Engineer: The target is the bacterial phosphohistidine phosphatase SixA, and the starting design is a 70-residue helical minibinder. How does it sit?

Target: MQLYFLRHGEADWPDWKKSDDERPLTKPGKKEMHEVGAFLARLKVRPDLILTSPLPRASQTAEIAAEHLKSKCREDKRLAPGFGPAELEELSRKYSVESLMVVGHEPDFTKTISALTGASLKLSKAGVALVDVDLSSRKGRLLWLFPPKVTKK

Starting design: MSFLDELEKERKERLPGKSFNEYLGDPETRKHTVELYEKYIGESDDPEFKETYENFDKAYKQSYERWKKQ

Co-folded model of the target and the binder:
Amino acid sequence: MQLYFLRHGEADWPDWKKSDDERPLTKPGKKEMHEVGAFLARLKVRPDLILTSPLPRASQTAEIAAEHLKSKCREDKRLAPGFGPAELEELSRKYSVESLMVVGHEPDFTKTISALTGASLKLSKAGVALVDVDLSSRKGRLLWLFPPKVTKK
Amino acid sequence: MSFLDELEKERKERLPGKSFNEYLGDPETRKHTVELYEKYIGESDDPEFKETYENFDKAYKQSYERWKKQ
Repeated sequence: MQLYFLRHGEADWPDWKKSDDERPLTKPGKKEMHEVGAFLARLKVRPDLILTSPLPRASQTAEIAAEHLKSKCREDKRLAPGFGPAELEELSRKYSVESLMVVGHEPDFTKTISALTGASLKLSKAGVALVDVDLSSRKGRLLWLFPPKVTKK
Repeated sequence: MSFLDELEKERKERLPGKSFNEYLGDPETRKHTVELYEKYIGESDDPEFKETYENFDKAYKQSYERWKKQ
């Protein structure tokens, strides 16, 4: 299975007054996600399904990506903070697809990629990694990683 | 020329008929991908990217060697 990890975009509001979980993408964060979406579309990234954390900053990120990639998008609470290898296994059983994009949070994605590949890496906000996963062995191969800034180069 | 323009040119030249995912994941072309990263994004002031980039080549090699043995 091709597994894309997309970390939510920028949601850093200096004077945020509501619950932290309610923070949406900033205006620059949305603009950057459109640039990332266009970049991924040009790379021919075509996930069969996009699953997202229900937190607004993640769901907004996923909807922008789905627009550019022409992919179906669904929320799944398993991608909320606390996501890991067990939740990934549950998602793969529920959603039988050849290519999946998951949209969520750090440090969950760093830890999950490490569990799959043995790799120690960190995703920037709006960053994307591709892992080729063998679901039966629960092992993966890291294929590539792009930070959002590559879209401006 | 953009990063993607150069990547597309290199993919067509070195592994014609392969997808971007196949090219970027190929161990034989990995050094060329690293060179593109250096050229276009290796001068980034982003500390998160710098840390990730410095570890990426090591992580890629470790994951590939483990995968190859299966």

Analyst: The binder's Phe3 and Leu4, in helix 1, rest against target Phe39. From helix 2, Asn21 hydrogen-bonds to target Tyr4 and Trp144. Helices 3 and 4 follow the target's C-terminal strand and tail. All structures and outcomes here are computed rather than measured, with binding judged from the predicted interface.

Engineer: What does G25W do in helix 2?

Analyst: The mutant ranks worse than the start, which stays the incumbent. Tryptophan lies against target Arg141 and Leu143, but glycine's backbone hydrogen bond to Arg141 disappears, as does binder Asn21's bond to target Tyr4. The bulk may keep the backbones apart.

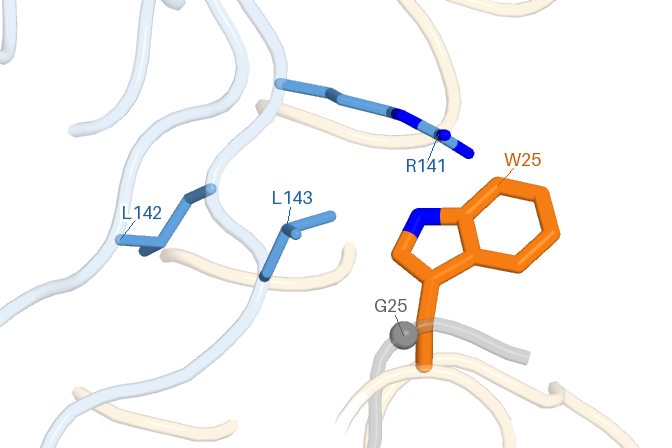
G25W beside target Arg141, Leu142 and Leu143, with the old residue gray, the new one orange and the target's residues blue. Dashes in these pictures mark polar contacts in a single prediction; the text goes by what most predictions agree on, which may be fewer bonds.

Engineer: And N21V, S44D, D46Q and Y60V together?

Analyst: Predicted affinity falls sharply. Valine at 21 still touches target Leu130 but cannot make asparagine's hydrogen bonds to Tyr4 and Trp144. The new loop residues at 44 and 46 make no lasting contact, while binder Val60 meets target Leu142. The lost bonds are plausible culprits, though no swap is isolated.

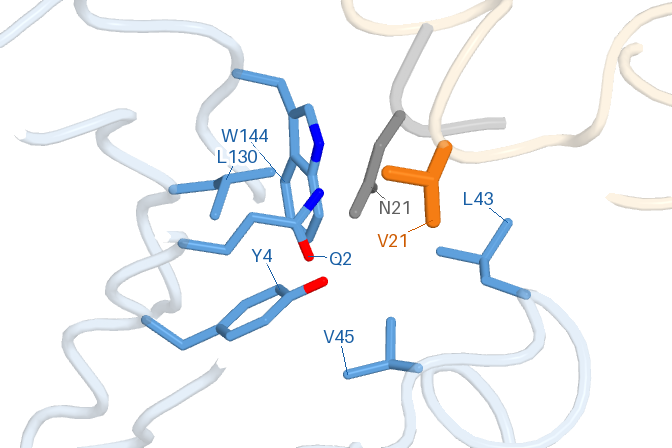
N21V among target Tyr4, Leu130 and Trp144.

Engineer: How about F49D with S63L, both in helix 4?

Analyst: That scores below the incumbent, and the pose shifts. Binder Asp49 gains a salt bridge to target Lys149. Leucine at 63 still touches target Leu142 but lacks the hydroxyl that bonded to its backbone, which may outweigh the new charge pair.

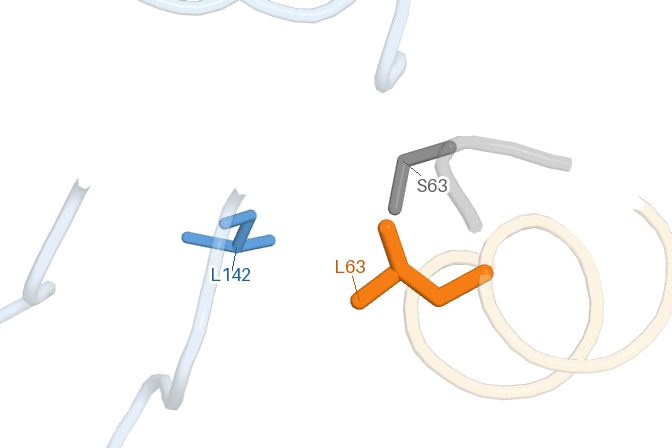
S63L near target Leu142, with the old binder laid onto the new pose.

Engineer: N21Q adds just one methylene. What happens?

Analyst: It is expected to reduce affinity greatly. The longer amide bonds to the backbone of target Leu43 instead of to Tyr4 and Trp144, and binder Gly25 loses its bond to target Arg141. Reach seems to matter even when the chemistry is unchanged.

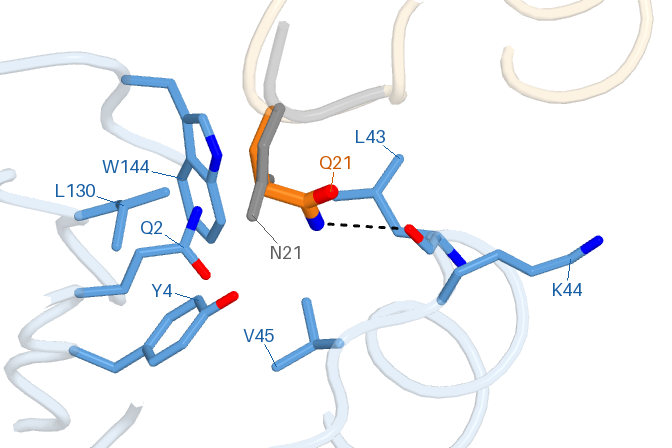
N21Q with target Tyr4, Leu43, Leu130 and Trp144.

Engineer: What about L7M, E48S, T52D and Q62T?

Analyst: This mutant ranks worse. The binder's Ser48 bonds to target Lys149, Asp52 meets Pro147 and Thr62 meets Ala119, while Met7 finds no steady partner. Binder Phe3, however, leaves target Phe146 and Lys153. The new contacts apparently don't compensate, but blame can't be assigned.

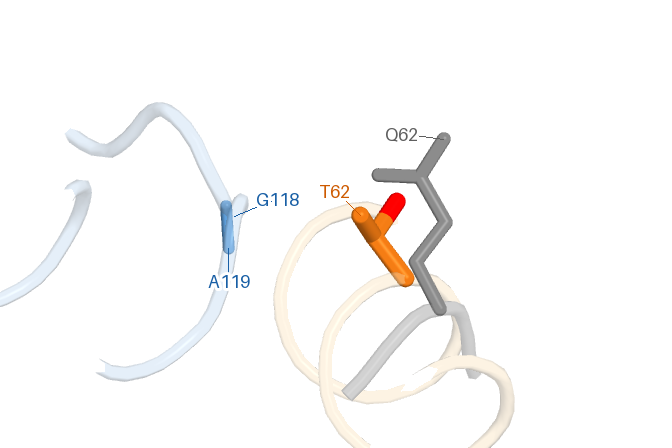
Q62T next to target Gly118 and Ala119.

Engineer: And I41Y, in helix 3?

Analyst: Predicted affinity rises, and this becomes the incumbent. Isoleucine lay against target Pro147 and Val150. Tyrosine keeps Val150, reaches Lys153 and hydrogen-bonds to the Val150 backbone, although binder Phe3 gives up those two residues. A ring tipped with a hydroxyl appears to suit a tail offering both nonpolar surface and exposed backbone.

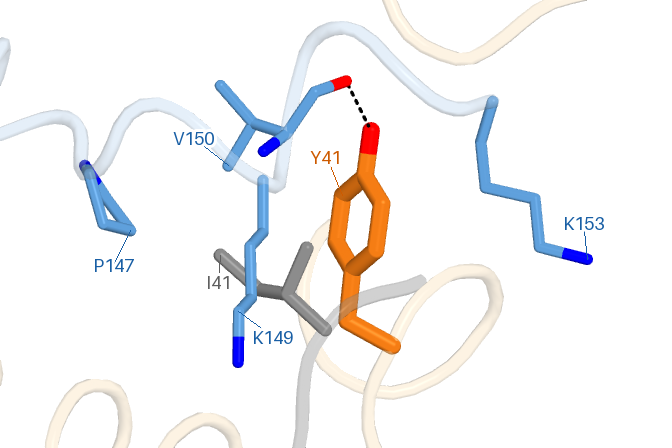
I41Y with target Pro147, Lys149, Val150 and Lys153.

Engineer: With Tyr41 carried forward, what do F3W, L4F, N55E and Q70V do?

Analyst: They are predicted to diminish binding substantially. Binder Trp3 misses target Phe39, and Phe4 keeps Phe39 but drops Arg42 and Leu43, so larger rings may fit this patch poorly. Glutamate at 55 also forfeits asparagine's bonds to the backbone of target Ser120 and Lys122, and binder Tyr41 leaves target Val150. Position 70 keeps touching target Lys139.

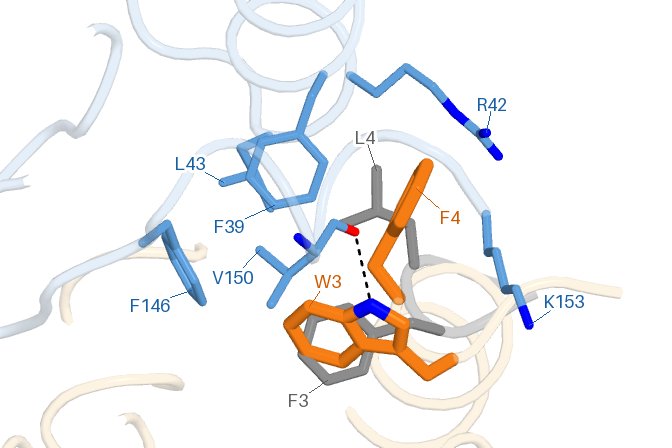
L4F and F3W near target Phe39, Arg42, Leu43 and Phe146.

Engineer: What about W67H, near the end of helix 4?

Analyst: It scores below the incumbent. Both rings lie against target Arg141, so the contacts don't explain the drop. Perhaps the broader indole covers arginine's flat, charged group better.

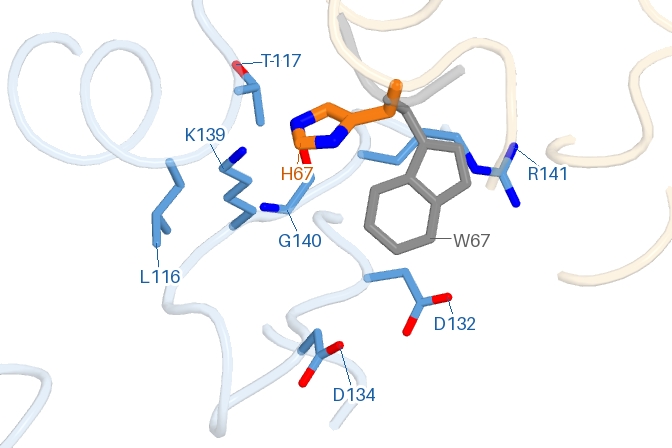
W67H beside target Lys139, Gly140 and Arg141.

Engineer: And G25S with S63D?

Analyst: The pair ranks far worse. Binder Ser25 touches target Leu143, and Asp63 forms a salt bridge with Arg141, but the original hydrogen bonds to target Arg141 and Leu142 both vanish. Binder Arg30 also ends up near the like-charged target Arg141. Close bonding along this strand seems worth more than the added bridge.

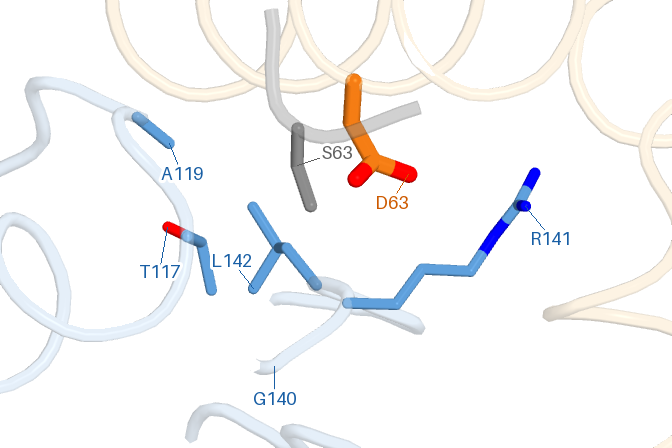
S63D among target Gly140, Arg141 and Leu142.

Engineer: How does A59S fare in helix 4?

Analyst: It is expected to reduce affinity. Alanine's methyl group sits against target Leu121, and serine trades that for a hydrogen bond to the Ser120 backbone. The spot probably favors a nonpolar group.

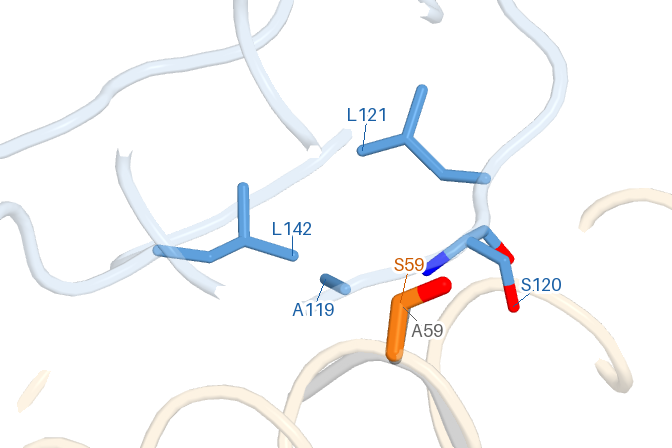
A59S near target Ser120, Leu121 and Leu142.

Engineer: What of G25A, F49Y, R66A and W67F?

Analyst: Predicted affinity falls steeply. Alanine at 25 loses the bond to target Arg141, and at 66 only grazes Thr117 and Gly118, which arginine covered. Binder Tyr49 keeps target Lys149 but not Val150, and Phe67 stays on Arg141. Binder Phe3 also slips off target Phe39 and Phe146, so several losses could contribute.

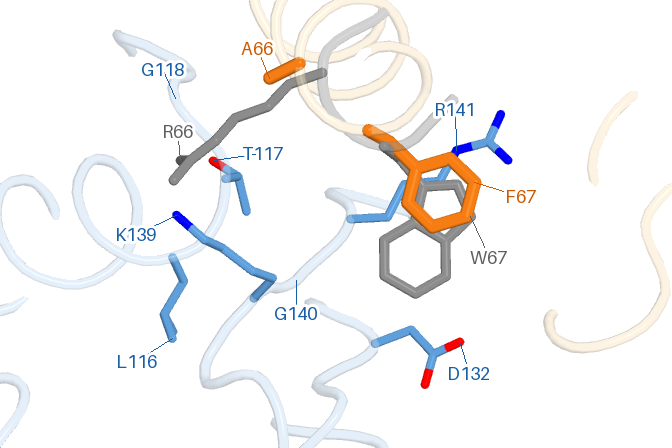
R66A and W67F with target Thr117, Gly118 and Arg141.

Engineer: And Y37V, in helix 3?

Analyst: It ranks about level, so the incumbent stays. Binder Tyr37 bonded to the backbone of target Leu145 at the start, but has no stable contact in the incumbent, and neither does valine. Presumably there is little to lose in this pose.

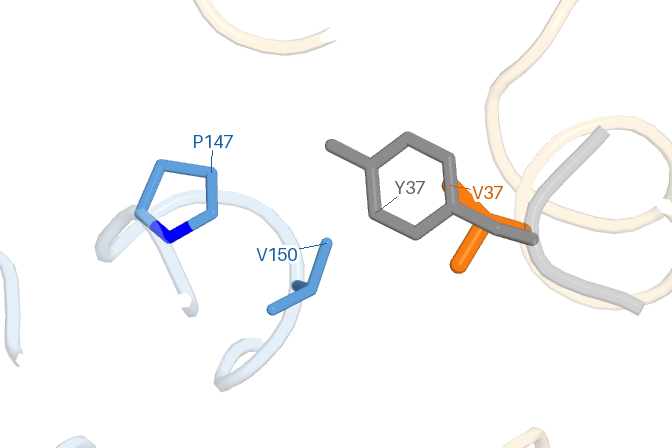
Y37V near target Pro147 and Val150.

Engineer: How do Y40A, Y41G, E48D and Q70E come out?

Analyst: They score below the incumbent. Glycine at 41 gives up tyrosine's packing and hydrogen bond at target Val150, a likely cost. Position 40 only brushes target Lys153 either way. Binder Asp48 preserves the salt bridge to target Lys149 and Glu70 adds one to Lys139, evidently without making up the difference.

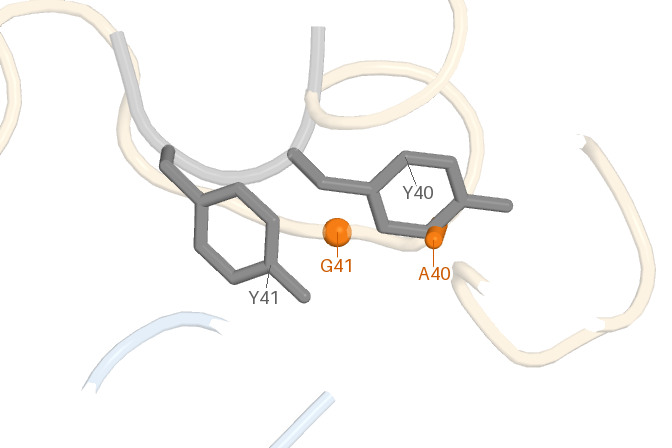
Y41G and Y40A, with the old binder laid onto the new pose and no target residue close enough to draw.

Engineer: What about N21Q, F49E, N55Q and R66N?

Analyst: This mutant is predicted to diminish binding markedly. Binder Gln21 touches target Gln2 and again lacks the bonds to Tyr4 and Trp144. Glutamate at 49 exchanges packing on target Lys149 and Val150 for a salt bridge to Lys153. The binder's Gln55 and Asn66 bond to the backbone of target Lys122 and Thr117, respectively. N21Q did badly alone, making it a suspect.

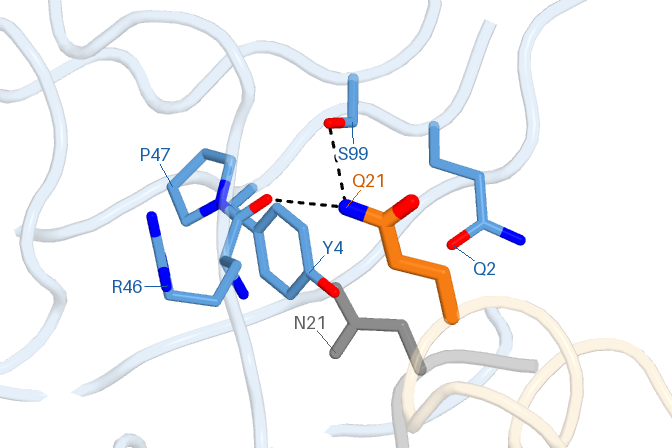
N21Q near target Gln2 and Tyr4, with the old binder laid onto the new pose.

Engineer: And F20Y, in helix 2?

Analyst: Predicted affinity is essentially unchanged, and the swap isn't kept. Either ring rests on target Leu43 and Lys44, and the added hydroxyl gains no bond.

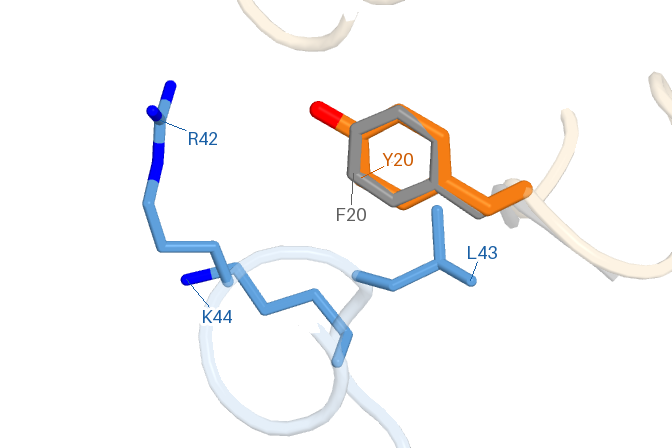
F20Y beside target Arg42, Leu43 and Lys44.

Engineer: What happens with N21L, Y41F, N55Q and R66N?

Analyst: The combination ranks worse. Binder Leu21 touches target Gln2 and Leu130 without hydrogen bonding, and Phe41 retains tyrosine's packing but not its bond to target Val150. The binder's Gln55 and Asn66 again bond to target backbone, while Phe3 leaves target Phe39 and Phe146. Lost polar contacts and lost packing may both count.

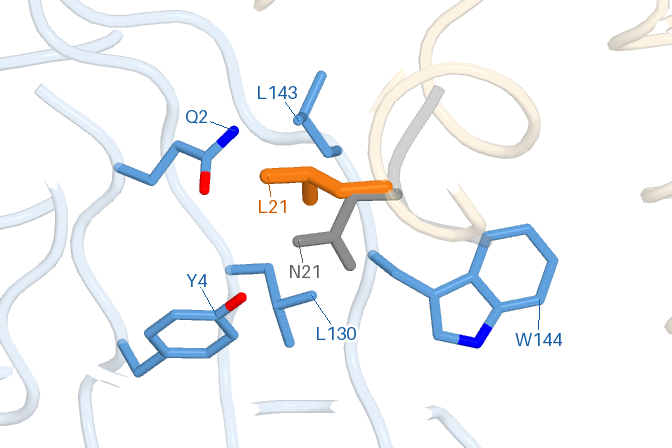
N21L among target Gln2, Tyr4, Leu130 and Trp144.

Engineer: How about E48F, early in helix 4?

Analyst: It scores far below the incumbent. Glutamate forms a salt bridge with target Lys149, whereas phenylalanine only leans on Lys149 and Ser124. A nonpolar ring seems a poor substitute beside that positive charge.

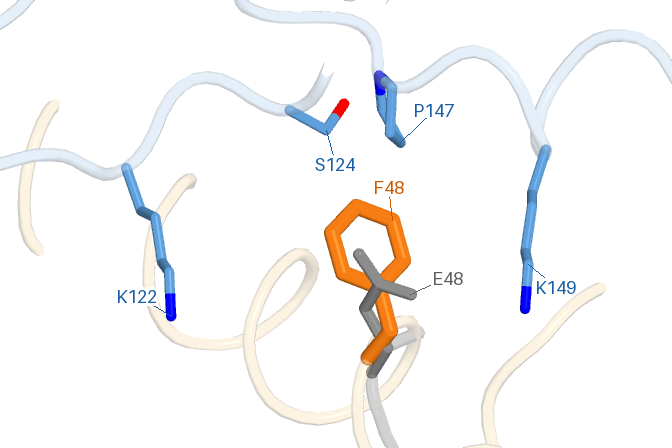
E48F near target Lys122, Ser124 and Lys149.

Engineer: And N21R, R30T, F49Y and N55Q?

Analyst: These are expected to enhance affinity, giving a new incumbent. Binder Arg21 abandons target Tyr4 and Trp144 for packing and a backbone hydrogen bond with Gln2, so asparagine's bonds aren't indispensable. Threonine at 30 meets target Leu143, where arginine had no steady contact. Binder Tyr49 adds a bond to the target's Lys149 backbone, and Gln55 keeps one to Lys122, though Tyr41 loses its bond to Val150. F49Y and N55Q also appear in poorer mutants, so credit belongs to the set.

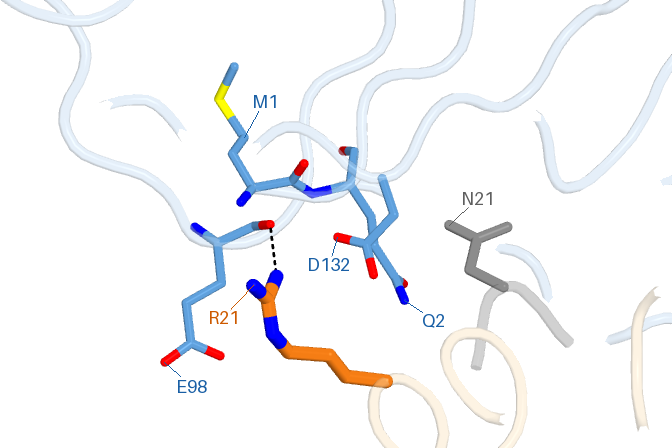
N21R with target Met1, Gln2, Glu98 and Asp132, the old binder laid onto the new pose.

Engineer: On that background, what do T52A and Q55N do?

Analyst: They are predicted to boost binding, and both are kept. Alanine at 52 stays on target Pro147 while releasing Leu145. The restored asparagine at 55 keeps the backbone bond to target Lys122 and packs there instead of on Leu121. Binder Tyr37 regains its bond to the target's Leu145 backbone, and Glu51 pairs with target Lys122. Smaller side chains may let helix 4 settle closer, though their effects can't be separated.

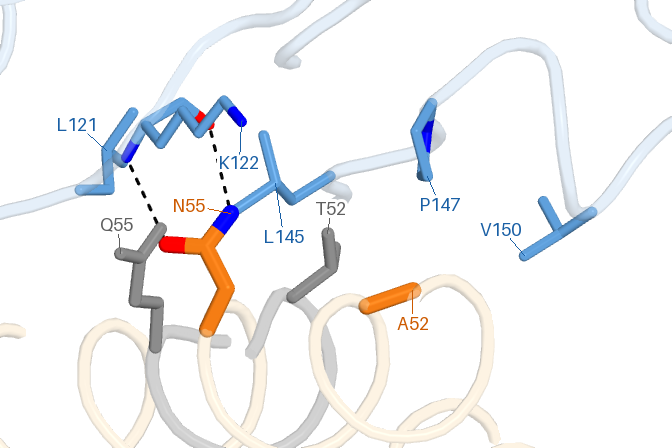
Q55N and T52A near target Leu121, Lys122, Leu145 and Pro147.

Engineer: Which design is best overall?

Analyst: That last mutant, carrying N21R, R30T, I41Y, F49Y and T52A. It ranks far better than the start, with a confidently predicted interface.

Final design: MSFLDELEKERKERLPGKSFREYLGDPETTKHTVELYEKYYGESDDPEYKEAYENFDKAYKQSYERWKKQ

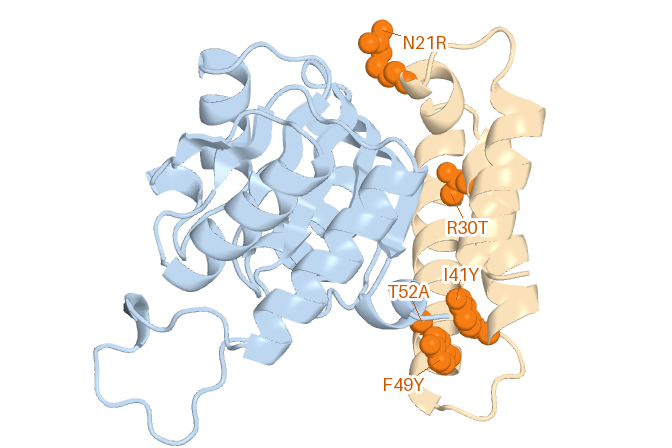
The whole final complex, with the target pale blue, the binder pale orange and side chains differing from the start as orange spheres.

Engineer: So what does this target want from a binder?

Analyst: The predictions favor nonpolar packing edged with hydrogen bonds to the target's backbone. Binder Phe3 and Leu4 cover the patch around target Phe39, while Leu24 and Phe56 meet Trp144. Along the target's Arg141 to Leu145 strand, the best design uses the binder's Gly25, Thr30, Tyr37 and Ser63 for hydrogen bonding, and a broad Trp67 against target Arg141.

The target's tail favors tyrosine at binder position 41, the only swap that improves the ranking alone, and accepts another at 49. Acidic binder residues 48 and 51 complement target Lys149 and Lys122, with Asn55 bonding to the latter's backbone. Alanines serve at binder positions 52 and 59. Position 21 depends on context, with asparagine bonding to target Tyr4 and Trp144, or arginine reaching Gln2 and, in the final design, Glu98.

In the binder, the predictions argue against any side chain at 25, glutamine at 21, a nonpolar ring at 48, serine at 59 and a smaller ring at 67. They also disfavor mutants that gain a salt bridge while giving up packing or bonds to the target's backbone.